# Reading a nanobody interface on 6542_t:CDS:1

A lone tryptophan, the only one in the eukaryotic protein 6542_t:CDS:1, sits on a strand at the site explored here with a nanobody. All structures and effects on binding below come from computational prediction, and none has been measured in a laboratory.

Target sequence: MSLYFRVKNRRTTIFVTSNPQDEIYSIHKVLSSIISKDPKHIRLYNGDNLLDAGQTVESAGLTDEMVLGMTTFDEETDKWEELQIDKPEPADYEVSSYDEDNYGKGKAKA

Starting nanobody: QVQLVESGGGLVQPGRSLRLSCAASGYNIKHSDVAWYRQAPGKQRELVASIINFGPLLYADSVKGRFTISRDNGKNTVYLQMNSLKPEDTAVYYCNVGGNAYWGQGTQVTVSS

The predicted pose of the binder on its target:
Amino acid sequence: MSLYFRVKNRRTTIFVTSNPQDEIYSIHKVLSSIISKDPKHIRLYNGDNLLDAGQTVESAGLTDEMVLGMTTFDEETDKWEELQIDKPEPADYEVSSYDEDNYGKGKAKA
Amino acid sequence: QVQLVESGGGLVQPGRSLRLSCAASGYNIKHSDVAWYRQAPGKQRELVASIINFGPLLYADSVKGRFTISRDNGKNTVYLQMNSLKPEDTAVYYCNVGGNAYWGQGTQVTVSS
Repeated sequence: MSLYFRVKNRRTTIFVTSNPQDEIYSIHKVLSSIISKDPKHIRLYNGDNLLDAGQTVESAGLTDEMVLGMTTFDEETDKWEELQIDKPEPADYEVSSYDEDNYGKGKAKA
Repeated sequence: QVQLVESGGGLVQPGRSLRLSCAASGYNIKHSDVAWYRQAPGKQRELVASIINFGPLLYADSVKGRFTISRDNGKNTVYLQMNSLKPEDTAVYYCNVGGNAYWGQGTQVTVSS
């Protein structure tokens, strides 16, 4: 049983698949090969929550078609890229009822 | 059935040392963030030290130079070496693994004359 995730970094979206029992670190390794970064220089987020690479996909509560945030370590500044974790748009801003809930069937790669 | 078992707490005099251990079972800490938190009576739980997996060691300002966090992935165990203990270090110390996923029951550290 495979789960599909959309991994977002700024304007980039990368589609990955995993099994519920896979370590989240396995997603780091897939992303590493795609973006040419060391797996240890990748961080993944579910919303504001930094995902621990040692958890399984299932134990971290990840579900099919979830959107994950990604940041990377910037070797030029010797700092981690900042996620918008302290200022995501809270639901109490002018957000209407979530009628925009990912119409595109995010698990399809085409 | 993830279990974190802390040990090594106790009553000690100021200036002495203690070493806390946190043995994990049912969870492999190898790729995980690990941390120690503490909570003093009437206070909020605060971060003491952490090893960010693939990142830096972090320490609260109040413990820098006195406490050292370490891990032994082969023993699936996290440690906190606490030197030069002060009365203000008195608290229940909690082991944390997997970000916010798993917590130990806590071990009491009391620093008193």

Numbering runs sequentially along each chain and follows no antibody scheme. Residues belong to the binder unless marked as the target's. Each step edits the parent, meaning the best design so far.

## CDR1 and CDR3

What does Y27->R + Y102->F do to the starting design? The predicted effect is negative. The edits put a positive charge in CDR1 and remove a hydroxyl from CDR3, but neither parent nor variant docks reliably, so contacts cannot explain the result.

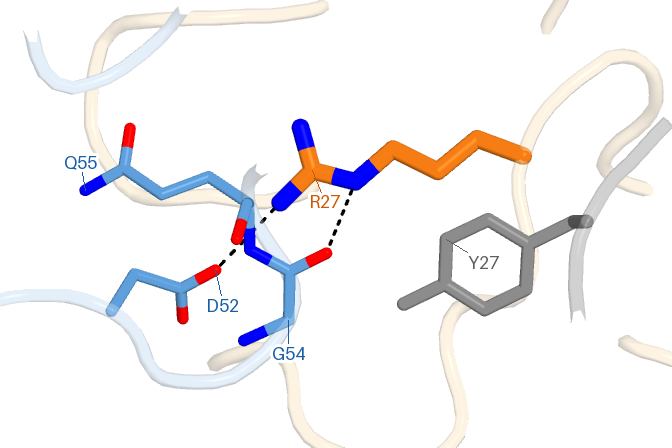
Y27->R is shown near target D52, G54 and Q55, with the old side chain gray, the new one orange and target residues blue. Dashes in these pictures mark polar contacts in a single prediction; a bond that most other predictions lack is treated as absent in the text.

How does S32->R in CDR1 fare? It is disfavored by the calculation. A small polar side chain becomes long and charged, and the binder's placement remains too uncertain to say why that hurts.

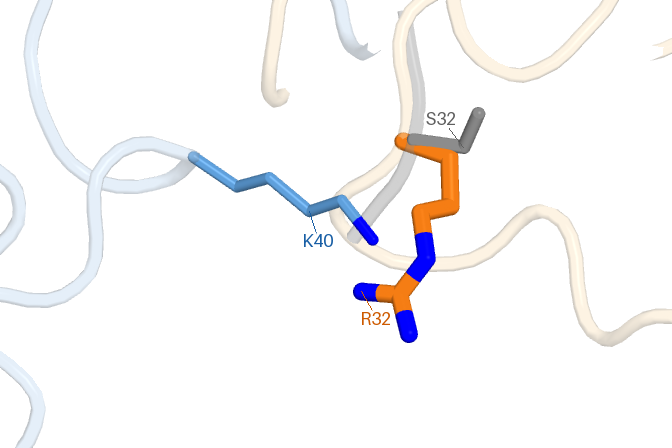
S32->R is shown with target K40, the old binder laid onto the new pose.

What follows from G98->A in CDR3? Predicted affinity increases. The binder now takes a well-defined position, with A98 resting against target D52. The added methyl group may fill a small gap, and alanine may also restrain a loop that glycine leaves flexible. This design becomes the parent.

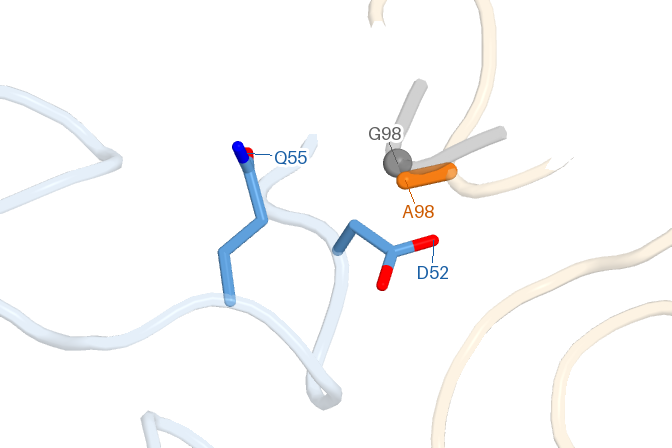
G98->A is shown beside target D52 and Q55.

What happens with H31->F in CDR1? The variant is expected to be a much weaker binder. H31 hydrogen-bonds to target E23, lies against target E23, Y25 and A53, and makes a backbone-to-backbone hydrogen bond with target G54. With F31, the defined pose is lost. Phenylalanine offers a ring without histidine's nitrogens, which suggests that polarity or exact fit matters here.

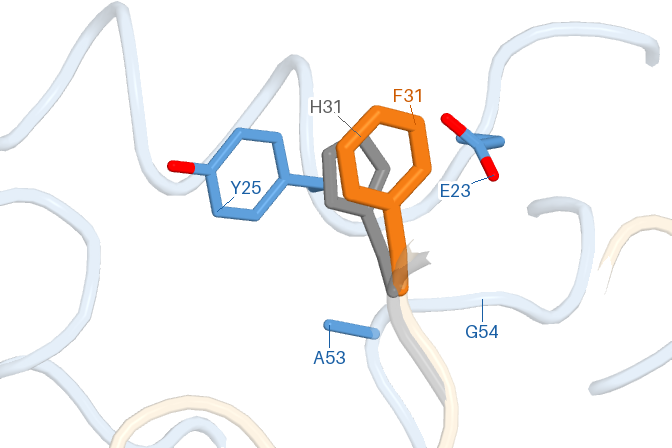
H31->F is overlaid on the parent's pose beside target E23, Y25, A53 and G54.

How does N28->Y + Y102->L compare with the parent? It is a poorer predicted binder. In the parent, N28 in CDR1 only grazes target G54, and Y102 in CDR3 brushes target Q55. The variant has no reliable placement. Such light contacts explain little, and neither edit can be singled out.

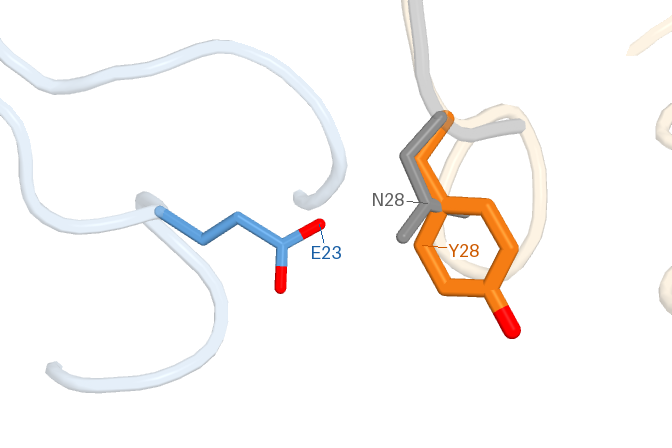
N28->Y is shown with target E23.

What is the effect of Y27->L + H31->K? Predicted affinity decreases sharply. Y27 lies against target G54 and Q55 and hydrogen-bonds to their backbone, while H31 bonds to target E23. The variant no longer docks convincingly. Leucine lacks a hydroxyl, and lysine, though opposite in charge to glutamate, lacks a flat ring. Either loss could be responsible.

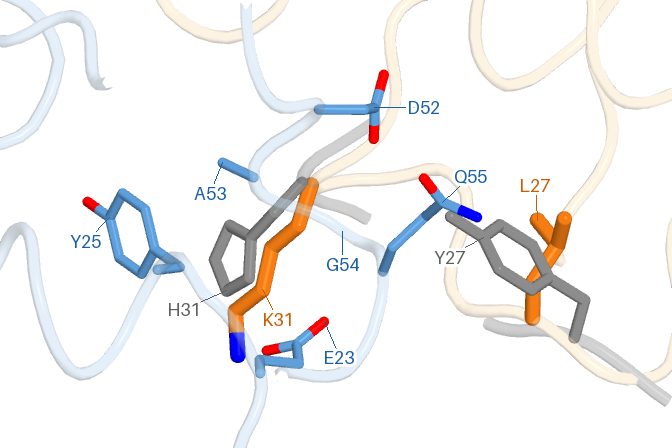
Y27->L + H31->K is overlaid on the parent's pose with target E23, Y25 and D52 through Q55.

And H31->M + A98->N? The pair is strongly disfavored by the calculation, and the pose becomes uncertain. Methionine cannot reproduce histidine's hydrogen bond to target E23, and asparagine may crowd the spot where alanine meets target D52. Their shares of the loss are unknown.

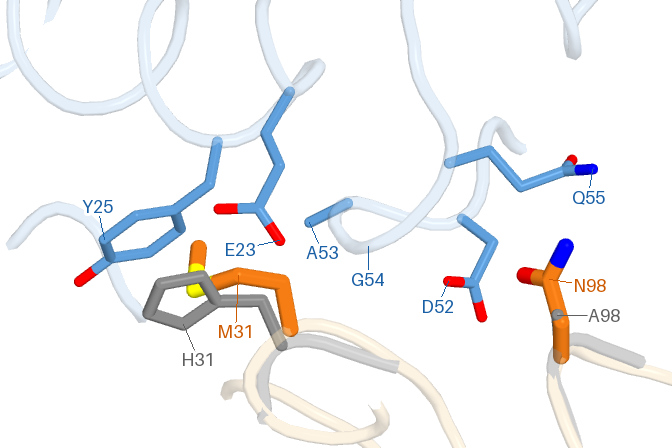
H31->M + A98->N is overlaid on the parent's pose with target E23, Y25 and D52 through Q55.

## CDR2 and the end of CDR1

What does F54->G do in CDR2? The variant is expected to be a weaker binder. F54 presses against target Y25 and K40, whose ring and long aliphatic stem suit a nonpolar partner. Glycine removes that surface and may loosen the loop, and no dependable pose remains.

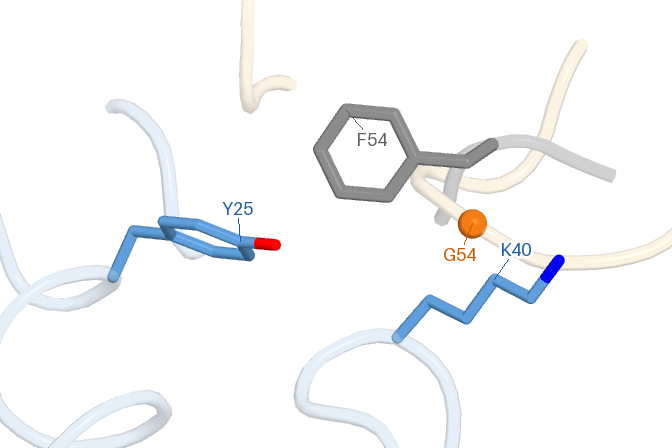
F54->G is shown beside target Y25 and K40.

How does D33->Y in CDR1 turn out? The predicted effect is strongly negative. D33 has a backbone hydrogen bond with target D52, but also holds a negative charge close to that acidic residue. Tyrosine removes the like charge, yet the binder loses its defined placement, perhaps because the ring is too bulky.

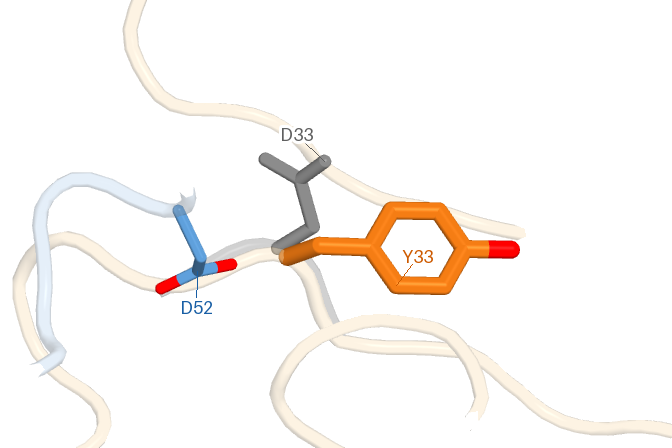
D33->Y is overlaid on the parent's pose beside target D52.

What comes of N53->S in CDR2? Predicted affinity is essentially unchanged, and the parent stays. N53 only skims target K40 and R43, and the shorter serine makes no consistent contact, so little seems to be at stake in this pose.

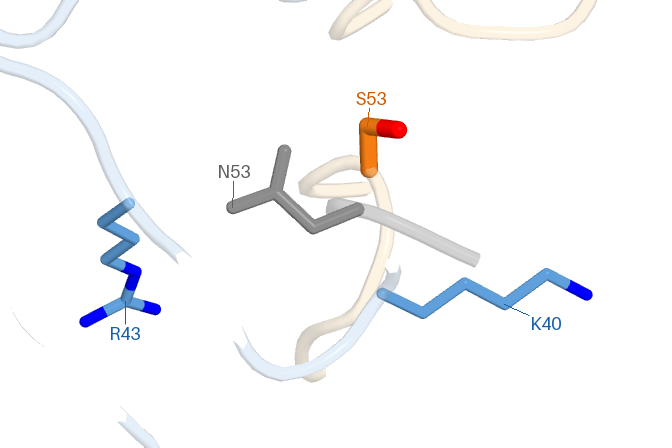
N53->S is shown near target K40 and R43.

What about P56->D, further along CDR2? Predicted affinity increases greatly, and the edit is carried forward. Neither proline nor aspartate touches the target consistently. The gains appear nearby: N53 now hydrogen-bonds to target R43, and F54 reaches target H28. Replacing the rigid proline may let the loop settle differently, and a negative charge may suit the region around target K40 and R43.

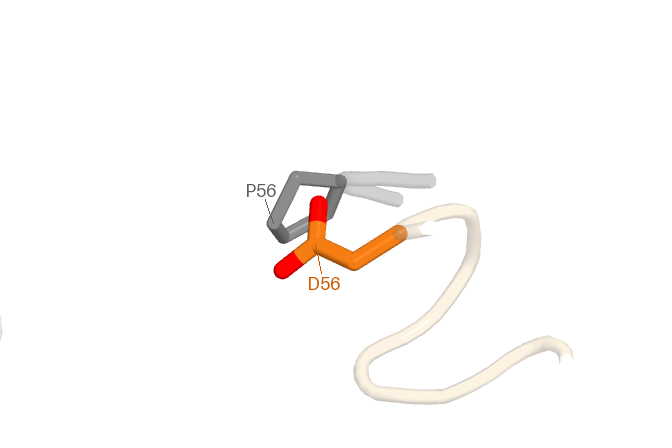
P56->D is shown with no target residue close enough to draw.

## Across the target's loop and strands

How does Y27->K affect this parent? It gives a far poorer predicted binder. Lysine keeps a hydrogen bond to the backbone of target G54, but loses the one to target Q55 and the packing against both. A flexible chain apparently covers this stretch of loop less well than tyrosine's ring.

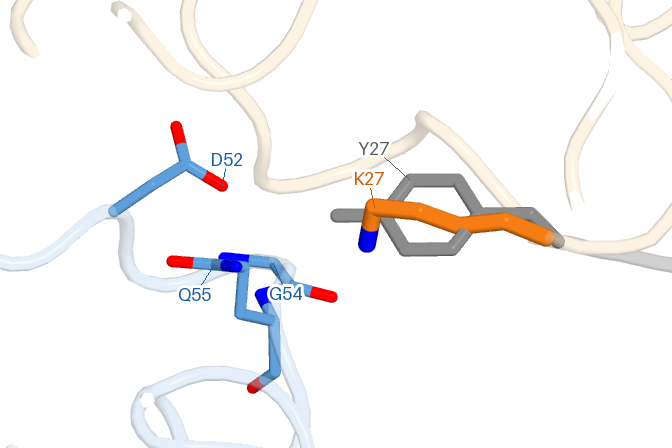
Y27->K is shown with target D52, G54 and Q55.

What results from D33->N + N53->S? The pair is favored by the calculation, and both edits enter the parent. N33 retains the backbone hydrogen bond with target D52 without the like charge. The pose shifts: S53 maintains the hydrogen bond to target R43 and also meets target W80, while D56 gains a salt bridge with target R43 and a hydrogen bond to target W80.

Relief of repulsion and a closer approach by CDR2 are both plausible causes. The earlier step with N53->S alone makes no real difference, but its parent lacks D56, so it cannot settle the credit here.

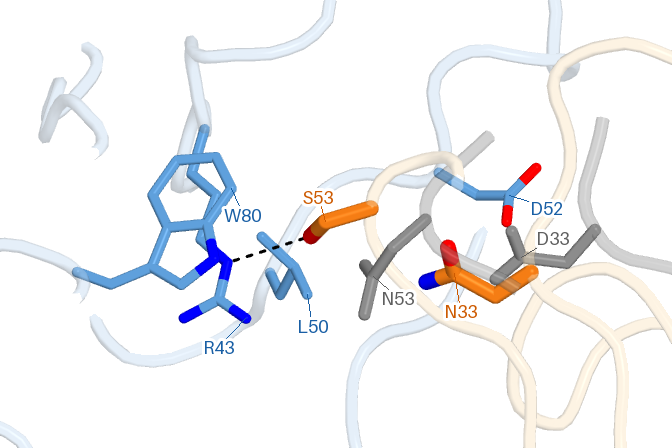
D33->N + N53->S is shown with target R43, L50, D52 and W80.

What does S32->G change? Predicted affinity decreases steeply. S32 hydrogen-bonds to target D52, whereas the glycine variant cannot be placed with confidence. A small hydroxyl suits a carboxylate, and losing it, perhaps along with some loop rigidity, probably explains the drop.

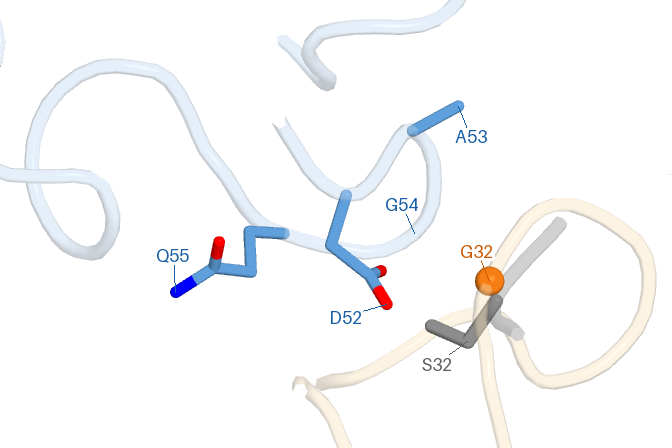
S32->G is shown beside target D52, A53, G54 and Q55.

How does I52->Y in CDR2 fare? It is heavily disfavored by the calculation. I52 makes only glancing contact with target R43, yet tyrosine leaves the docking unresolved. That contact does not explain so large a loss, though the bigger ring may disturb CDR2.

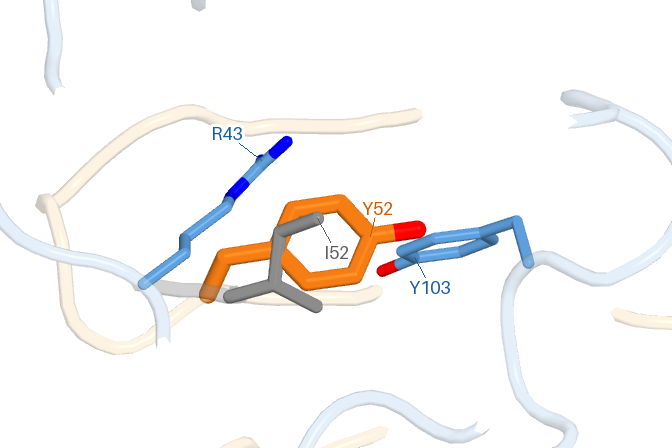
I52->Y is overlaid on the parent's pose near target R43 and Y103.

What is the outcome of Y27->H? The variant is expected to be a weaker binder. Histidine lies against target G54 and Q55 but lacks tyrosine's hydrogen bonds to their backbone, possibly because it has too short a reach.

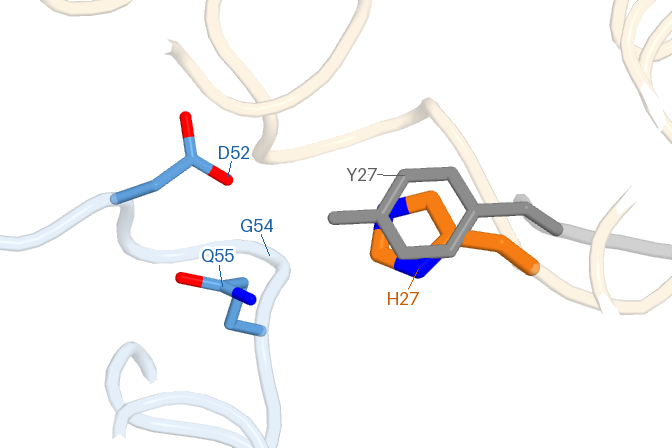
Y27->H is shown with target D52, G54 and Q55.

## The whole interface

The best design overall carries D33->N + N53->S + P56->D + G98->A. It is a far better predicted binder than the start, and its interface is modelled with confidence.

Final sequence: QVQLVESGGGLVQPGRSLRLSCAASGYNIKHSNVAWYRQAPGKQRELVASIISFGDLLYADSVKGRFTISRDNGKNTVYLQMNSLKPEDTAVYYCNVAGNAYWGQGTQVTVSS

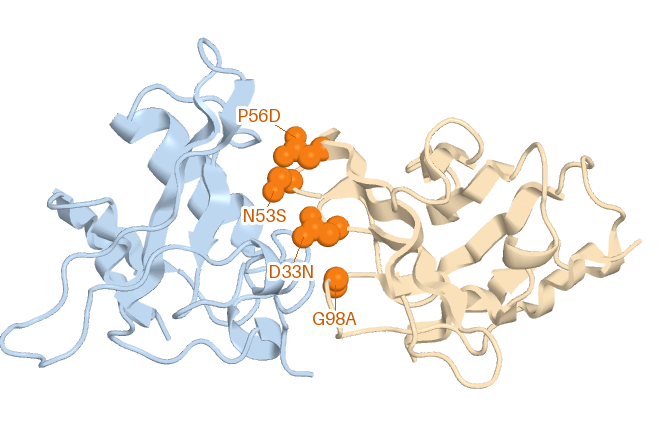
The final complex shows the target in pale blue and the binder in pale orange, with side chains that differ from the start as orange spheres.

Along the target's loop from D52 to Q55, the predictions favor well-placed hydrogen bonds and a snug fit. Tyrosine at binder position 27 reaches the loop's backbone. Serine at 32, a neutral asparagine at 33 and a small alanine at 98 gather around target D52, while histidine at 31 bridges the loop and target E23 and Y25.

In CDR2, they favor an aromatic F54 against target Y25, H28, K40 and A53, with a small polar S53 and an acidic D56 facing target R43 and W80. The support for N33 and S53 applies to them as a pair.

The predictions argue against replacing Y27 or H31, against glycine at 32, 54 or 98, and against a bulky tyrosine at 33 or 52.